Antibody variants against a bacterial tRNA-binding protein

The starting design is an antibody Fv whose heavy and light chains both rest mainly on surface loops of the target, a tRNA-binding protein from the Terrabacteria group. All structures and changes in binding described here are computed predictions, not measurements.

Target: MGATSEDFQRLDIRVGKIVEVGELAQARKPSYRLTIDFGPLGRRRSVAAAKTNYGRDDLLNRQVVCVFNLPPRRVAGVLSEVLVLAATEADGTLRLLRPDTEAELGSQIT

Starting design: VH: QVQLVQSGAEVKKPGASVKVSCKAFGYTFIDYIMHWVRQAPGQGLEWVGWINAKLGNTNYAQKFQGRVTMTRDTSISTAYMELSRLRSDDTAVYYCARSDIFNSALDIWGQGTMVTVSS VL: DIQMTQSPSSVSASVGDRVTIACRASESIVYSLNWYQQRPGKAPQLLIYAADYLESGVPSRFSGSGSGTDFTLTINSLQPEDFATYYCQQKKDSKVTFGGGTKLEIK

A model of the two together, with the target as the first chain:
């Protein structure tokens, strides 16, 4: 039994741009606290386990793909409002997703 | 209790093969990567390779390519390292150690298995 | 392959001293550097991961710093149990490399 188109359409997935990268209290998954700009939809905070693979300069101003409609979670005292999507390779390396060409901020993924 | 328990010491002649086992306890075996690291007497740590316990994918240090095979049996939470065409400079303690898929740290180590290669 | 150069190869120090151990990567590894302590006859134990995150149960006198190519392990106020060999280790990509080790001996 696989997922349906309706299942996919329940997810609100948007393009955003990382505009701030901050340190986070130590955690099992080395992470940054992020502020992500979604254009007309405003800014959201997130926590992403990207620290070992990405430096701060690699992240700042990078477009990312996020799930926008999950319940917010507290991670190490920081509110994480959106989930930043990444591919996880067989050795644990994370590769962040972004549009092939820069997209308008807030664009929906379909 | 999270732990890794390795098979016992081995004495081998040059040209033989050895297969070391590493049984995992107290955690979900397929969620981690298993590394093998060796240490010759009086020497530093040398990475041999890793196996993704879930997928079975491997990566080996270049110097061991063609001589090492890493496998696992997920039904008994056990990883294996087999080293062939042994020579005297393969004499070492062989450790298994796991890493979290989201960081590269080797947070739990086995007790080590001494492999002695002598004529 | 990424080479890890660790210095010094040995250091003598007294209880209460501050010791700094350096590790240099041949190319940037971002923050993908870990530190281990190995006592004689024992398996290594993780001290620090992701350059500066202290592993659970490790005393706060241990700290790590650095990014890119240059990394440092610092031990403040040495204790008798700290006399051991220390290794750095990288995994930026698929392969792993250890530094050559630093033996910390009692003066």
């Amino acid at each position: 039994m696989g997922a349906t188109s309706e299942d996919f359409q329940r997810l609100d997935i948007r393009v955003g741009k990382i505009v701030e990268v901050g340190e986070l209290a130590q955690a099992r998954k080395p992470s940054y606290r992020l502020t992500i700009d979604f254009g007309p939809l405003g800014r959201r905070r997130s926590v992403a386990a990207a620290k070992t693979n990405y430096g701060r300069d690699d992240l700042l101003n990078r477009q990312v793909v996020c799930v926008f409609n999950l319940p917010p979670r507290r991670v190490a005292g920081v509110l994480s409002e959106v989930l930043v999507l990444a591919a996880t390779e067989a050795d644990g390396t994370l590769r962040l997703l972004r549009p092939d060409t820069e997209a308008e901020l807030g664009s929906q993924i379909t | 209790q999270v732990q890794l328990v390795q098979s016992g010491a081995e004495v081998k002649k040059p040209g033989a093969s050895v297969k070391v086992s590493c049984k995992a306890f107290g955690y979900t075996f397929i969620d981690y990567i298993m590394h093998w690291v060796r240490q010759a007497p009086g020497q530093g740590l040398e990475w041999v390779g890793w196996i993704n316990a879930k997928l079975g994918n491997t990566n080996y240090a270049q110097k061991f390519q063609g001589r090492v095979t890493m496998t696992r049996d997920t039904s008994i939470s056990t990883a294996y390292m087999e080293l062939s065409r042994l020579r005297s400079d393969d004499t070492a303690v062989y450790y298994c150690a796991r890493s979290d898929i989201f960081n590269s740290a080797l947070d739990i180590w086995g007790q080590g298995t001494m492999v002695t290669v002598s004529s | 392959d990424i080479q890890m150069t660790q210095s010094p190869s040995s250091v003598s120090a007294s209880v209460g001293d501050r010791v700094t151990i350096a590790c240099r990567a041949s190319e940037s590894i971002v923050y993908s550097l870990n530190w281990y302590q190995q006592r004689p006859g024992k398996a290594p134990q993780l001290l620090i991961y992701a350059a500066d995150y202290l592993e659970s149960g490790v005393p706060s006198r241990f700290s790590g710093s650095g990014s890119g190519t240059d990394f440092t392990l610092t031990i403040n106020s040495l204790q008798p149990e700290d006399f051991a060999t220390y290794y750095c280790q990288q995994k930026k990509d698929s392969k792993v490399t250890f530094g050559g080790g630093t033996k910390l001996e009692i003066k």

Numbering runs sequentially along each chain. Binder residues are marked heavy or light, and all others belong to the target.

Heavy Ile33, heavy Trp50 and nearby CDR-H2 residues gather around the target's Ala90 and Asp91, and light Lys91 forms a salt bridge to that aspartate. CDR-H3 runs past Arg28, Lys29 and Pro30, while light Tyr53 lies against Gln26 and Pro30. CDR-L1 meets the loop from Lys51 to Tyr54. Each step alters the incumbent, the best design so far.

1. What does light S94G, in CDR-L3, do to the starting design? Result: The change is predicted to be neutral, and the start remains the incumbent. The serine only grazes Asp91, whereas the glycine hydrogen-bonds to it through its backbone. Heavy Asp107 gains a salt bridge with Arg28, but light Ser32 loses its bond to the Thr52 backbone, so the gains and the loss may cancel.

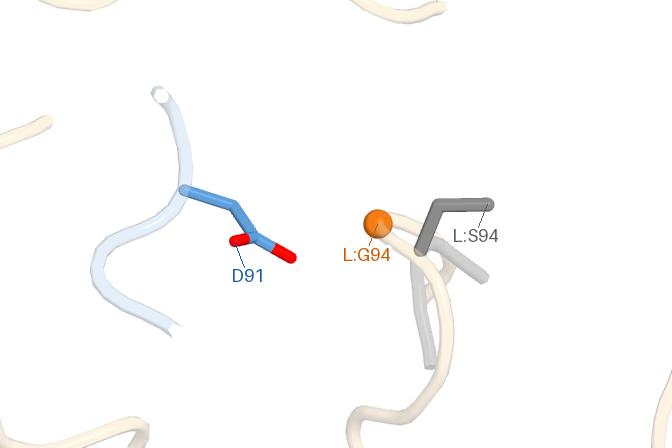
Light S94G beside target Asp91, with the old side chain gray, the new residue orange and the target blue. These views use one predicted model apiece and draw its polar contacts as dashes; the text goes by what most predictions agree on, which may be fewer bonds.

2. How does light Y53W, a larger aromatic ring in CDR-L2, fare? Result: It is predicted to be strongly deleterious and is dropped. The tyrosine rests on Gln26 and Pro30, but the tryptophan variant cannot be placed reliably on the target. The double ring may be too bulky here, though there are no dependable new contacts to show it.

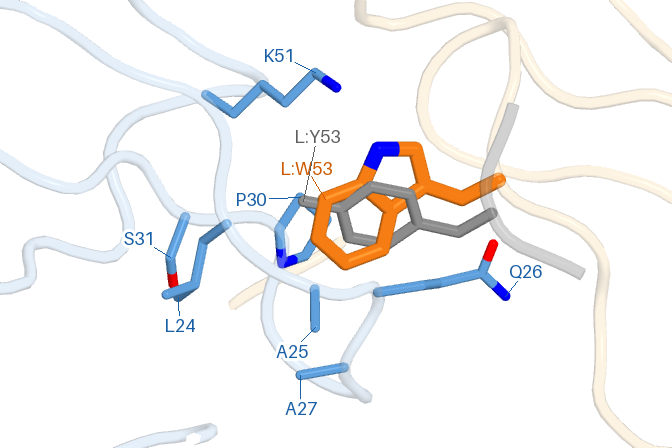
Light Y53W with target residues including Gln26, Pro30 and Lys51.

3. What if light Y53W comes with light D93K, a charge reversal in CDR-L3? Result: The pair is predicted to be strongly deleterious, so the incumbent stands. The original aspartate only brushes Asp91 and Arg95, and the variant's position is again uncertain. Since tryptophan alone behaves similarly, it probably suffices to explain the loss, and the lysine offers no evident rescue.

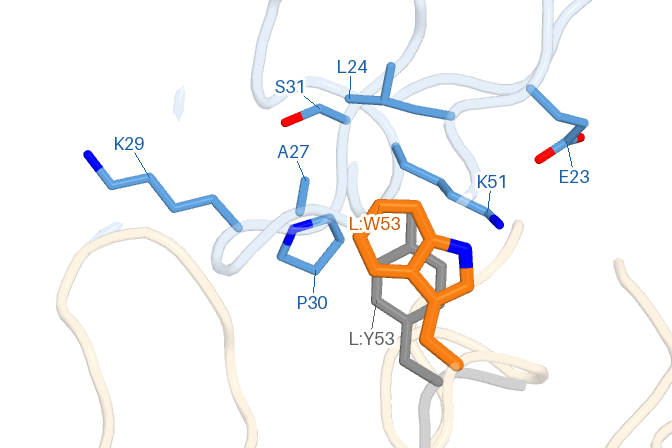
Light Y53W in the paired variant, with target residues including Lys29, Pro30 and Lys51.

4. What follows from light Y53L, which trades the ring for a branched aliphatic side chain? Result: Leucine is predicted to be deleterious, and tyrosine stays. The new side chain still touches Pro30 but no longer lies against Gln26. Covering less of this target loop is a plausible cause.

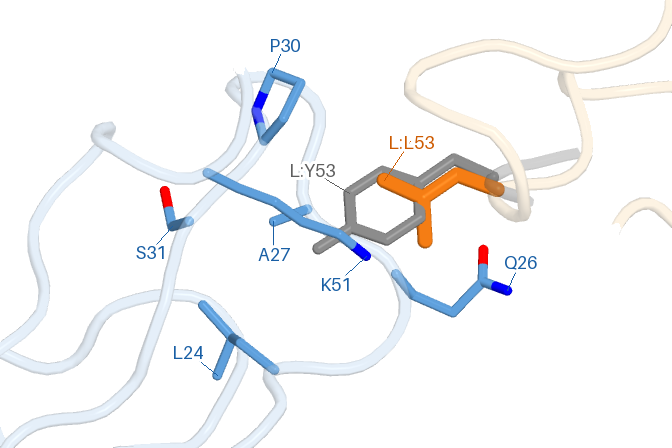
Light Y53L near target Leu24, Gln26, Ala27, Pro30, Ser31 and Lys51.

5. How does the design respond to heavy I33E, in CDR-H1? Result: This change is predicted to be strongly deleterious and is not kept. Isoleucine sits against Asp91, while the glutamate variant yields no trustworthy arrangement of the complex. A likely reason is that two carboxylates would repel each other in a place partly shielded from water.

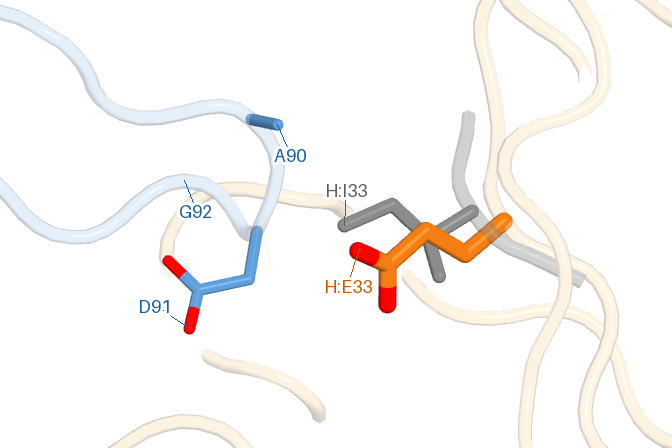
Heavy I33E beside target Ala90, Asp91 and Gly92.

6. What is the effect of light Y31H, in CDR-L1? Result: Histidine is predicted to be beneficial, and this variant becomes the incumbent. Like tyrosine, it leans on Lys51, but it also hydrogen-bonds to that residue's backbone. Neighbouring light Val30 gains contact with Asn53. The smaller ring seems to put a nitrogen within reach of the target's main chain while preserving the packing.

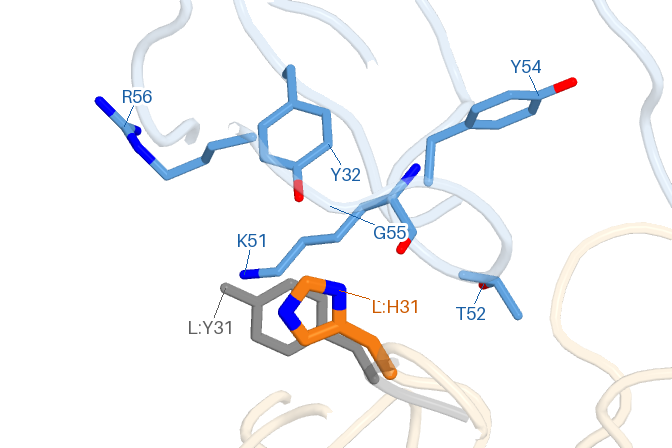
Light Y31H with target residues including Lys51, Thr52 and Tyr54.

7. What happens when heavy N57V in CDR-H2 and heavy S99Q in CDR-H3 are made together? Result: The combination is predicted to be beneficial, and both changes join the incumbent. Valine touches Ala90 as asparagine does. The serine has no lasting contact, whereas the longer glutamine hydrogen-bonds to the Asp91 backbone. Light Lys91 also bonds to that backbone, the main chain of light Lys92 bonds to Asn53, and heavy Phe102 meets Arg28. The added bonds may explain the gain, but neither change is tested alone.

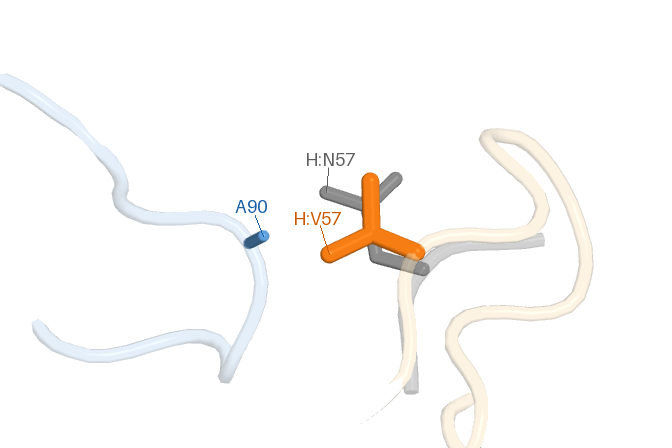
Heavy N57V beside target Ala90.

8. How does heavy N52S in CDR-H2, combined with light I29N in CDR-L1, compare? Result: Together they are predicted to be deleterious, and neither is retained. Heavy Asn52 hydrogen-bonds to the Ala90 backbone, while the shorter serine scarcely reaches that residue. Light position 29 only skims Thr52 either way. In CDR-L3, light Lys92 loses its bond to Asn53, light Asp93 loses a salt bridge with Arg95, and light Ser94 bonds to Asp91 by its side chain instead of its backbone. Either change could be responsible.

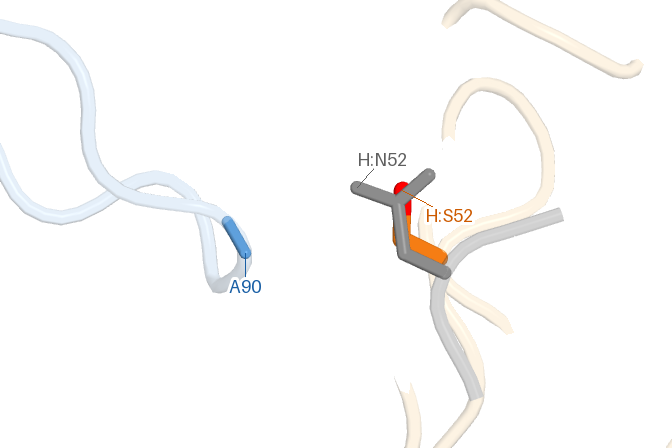
Heavy N52S beside target Ala90.

9. What does light Y53I do in the present incumbent? Result: The effect is predicted to be neutral, so tyrosine remains. In this background the tyrosine bonds to the Leu24 backbone and lies against Pro30 and Lys51. Isoleucine instead covers Gln26 and Pro30, and heavy Asn103 gains a bond to the Arg28 backbone, which may compensate. Reaching Gln26 could also distinguish isoleucine from leucine, although the two are tried in different incumbents.

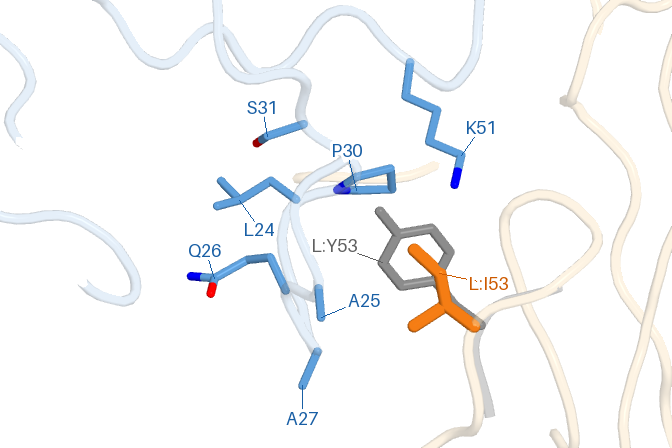
Light Y53I with target residues including Leu24, Gln26, Pro30 and Lys51.

10. What comes of heavy F102G, which removes a side chain from CDR-H3? Result: Glycine is predicted to be beneficial and is carried forward. The phenylalanine's packing against Arg28 and Lys29 gives way to hydrogen bonds from the glycine backbone to Thr52 and to the main chain of Gly92. Heavy Asp100 gains a salt bridge with Lys29, while heavy Ile101 bonds to Lys29 through its backbone and touches Thr88. Glycine's small size and flexibility probably let the whole loop settle closer.

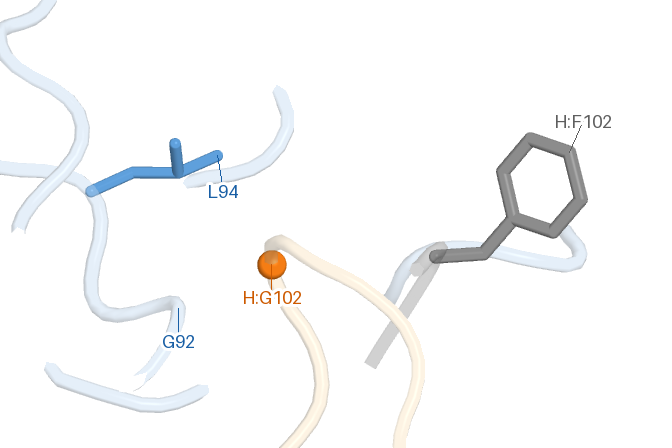
Heavy F102G near target Gly92 and Leu94, with the old binder laid onto the new pose.

11. How does light H31V, back in CDR-L1, turn out? Result: The change is predicted to be deleterious, and the incumbent keeps histidine. Valine still touches Lys51 but lacks the histidine's bond to its backbone, as well as the packing and main-chain bond with Thr52. Also lost are the contacts of heavy Gly102 with Thr52, heavy Asn103 with Arg28 and light Val30 with Asn53. Tyrosine and valine both suggest that packing alone is worth less here than packing with a well-placed hydrogen bond.

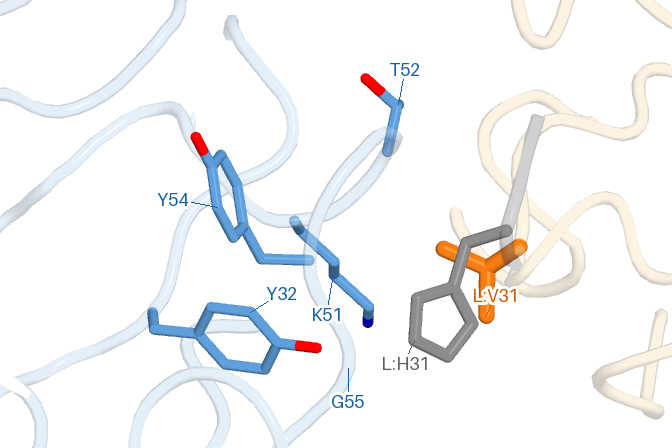
Light H31V near target Tyr32, Lys51, Thr52, Tyr54 and Gly55.

12. What is the outcome of light K91L, which takes a positive charge out of CDR-L3? Result: It is predicted to be neutral, leaving the incumbent as it is. Lysine engages Asp91 through packing, a salt bridge and a bond to its backbone, whereas leucine hardly meets it. Light Lys92 also loses its bond to Asn53. Light Ser94 gains a hydrogen bond to Asp91, but the contacts do not fully explain why the losses cost so little.

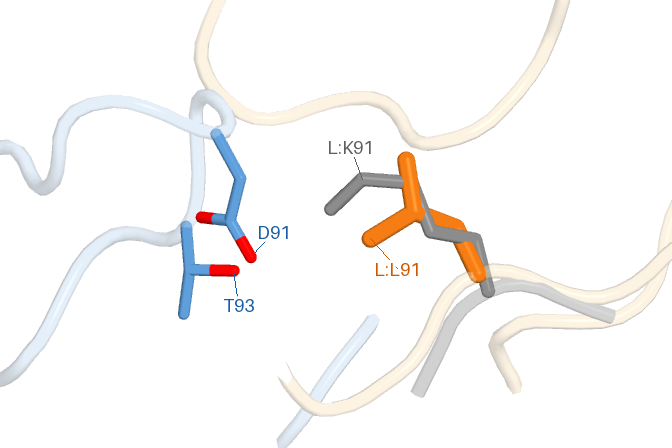
Light K91L beside target Asp91 and Thr93.

13. And if light K91L is accompanied by light D93R? Result: This pair is also predicted to be neutral and is not adopted. Leucine now rests against Asp91, without the lysine's polar bonds. Arginine, like the aspartate it replaces, stays at the fringe of the interface. Light Ser94 again gains a bond to Asp91 as light Lys92 loses its bond to Asn53. The lysine's salt bridge appears dispensable.

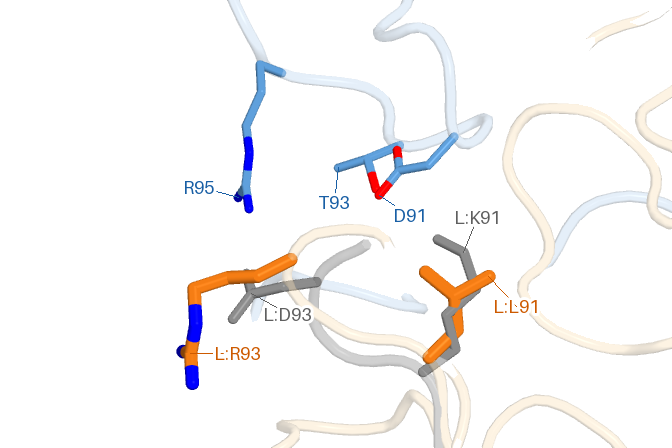
Light K91L and light D93R near target Asp91, Thr93 and Arg95.

14. What does a small polar side chain in CDR-H3, heavy G102S, bring? Result: Serine is predicted to be deleterious, so glycine stays. It touches Lys29 but lacks the glycine's backbone bonds to Thr52 and Gly92. Heavy Asp100 loses its salt bridge with Lys29, and heavy Ile101 loses its contacts with Lys29 and Thr88. Even a small side chain seems to disturb the loop's fit.

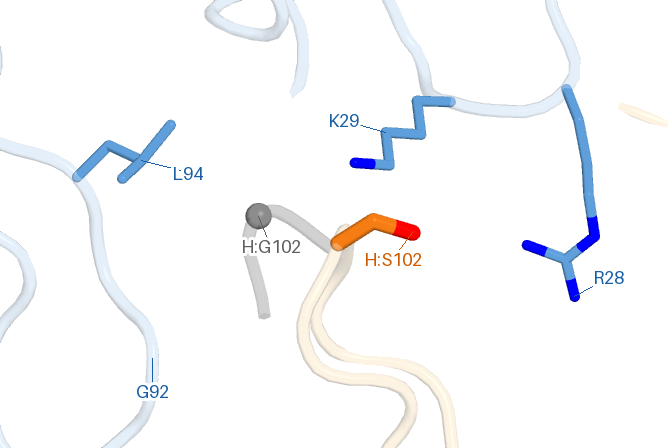
Heavy G102S near target Arg28, Lys29, Gly92 and Leu94.

15. How does an aromatic ring at the same position, heavy G102Y, compare with the incumbent? Result: This too is predicted to be deleterious and is set aside. Tyrosine lies against Arg28 and Lys29, as phenylalanine does, and light Lys91 gains a bond to Thr93. However, the glycine's backbone bonds disappear, along with the same neighbouring contacts lost with serine. Ring packing apparently cannot repay that loss.

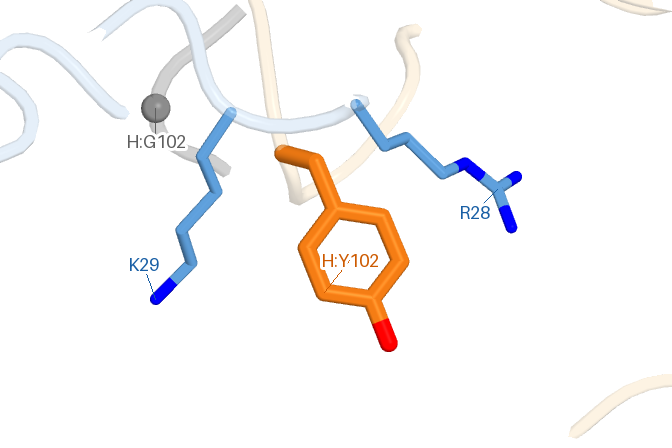
Heavy G102Y near target Arg28 and Lys29, with the old binder laid onto the new pose.

16. What happens with heavy L55W, in CDR-H2? Result: The change is predicted to be neutral, and leucine is kept. Leucine touches Ala90, while tryptophan finds no consistent contact with the target. That patch of packing probably contributes little.

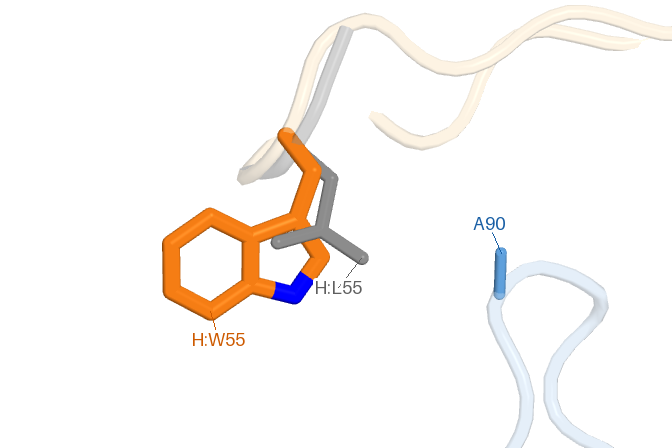
Heavy L55W beside target Ala90.

The best design overall is the incumbent from step 10, carrying light Y31H, heavy N57V, heavy S99Q and heavy F102G. Its predicted binding is far better than that of the start, and its interface is modelled with confidence.

Final design: VH: QVQLVQSGAEVKKPGASVKVSCKAFGYTFIDYIMHWVRQAPGQGLEWVGWINAKLGVTNYAQKFQGRVTMTRDTSISTAYMELSRLRSDDTAVYYCARQDIGNSALDIWGQGTMVTVSS VL: DIQMTQSPSSVSASVGDRVTIACRASESIVHSLNWYQQRPGKAPQLLIYAADYLESGVPSRFSGSGSGTDFTLTINSLQPEDFATYYCQQKKDSKVTFGGGTKLEIK

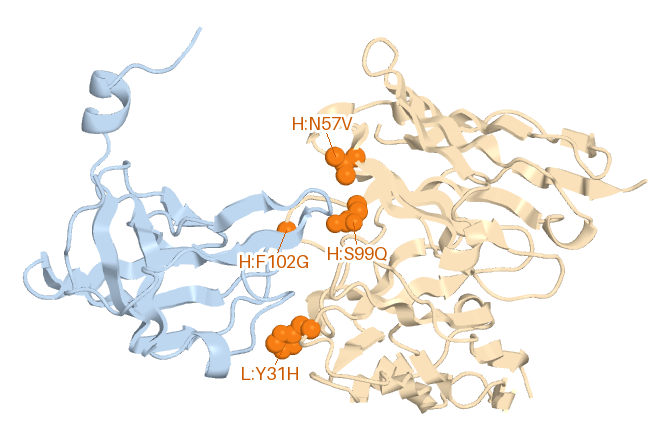
The whole final complex, with the target pale blue, the binder pale orange and the side chains that differ from the start as orange spheres.

Against this target, the predictions favor a binder that fits closely among the loops and hydrogen-bonds to their backbone. Glycine at heavy 102 outranks phenylalanine, serine and tyrosine, apparently because it lets CDR-H3 reach Thr52 and Gly92 while heavy Asp100 pairs with both Arg28 and Lys29. At light 31, histidine outranks tyrosine and valine, and it alone of these bonds to the Lys51 backbone.

Around Ala90 and Asp91, the favored arrangement has uncharged packing from heavy Ile33 and heavy Trp50, with the amides of heavy Asn52 and heavy Gln99 bonding to the target's main chain. Heavy Trp50 is never varied, and the evidence for heavy Asn52, heavy Val57 and heavy Gln99 comes from paired changes. Beside Pro30, light 53 accepts tyrosine or isoleucine. Light 91 tolerates leucine and heavy 55 tolerates tryptophan, so a visible contact need not be an important one.

The predictions argue against glutamate at heavy 33 next to Asp91, against leucine and especially tryptophan at light 53, and against giving up the backbone hydrogen bonds at heavy 102 or light 31 for packing alone.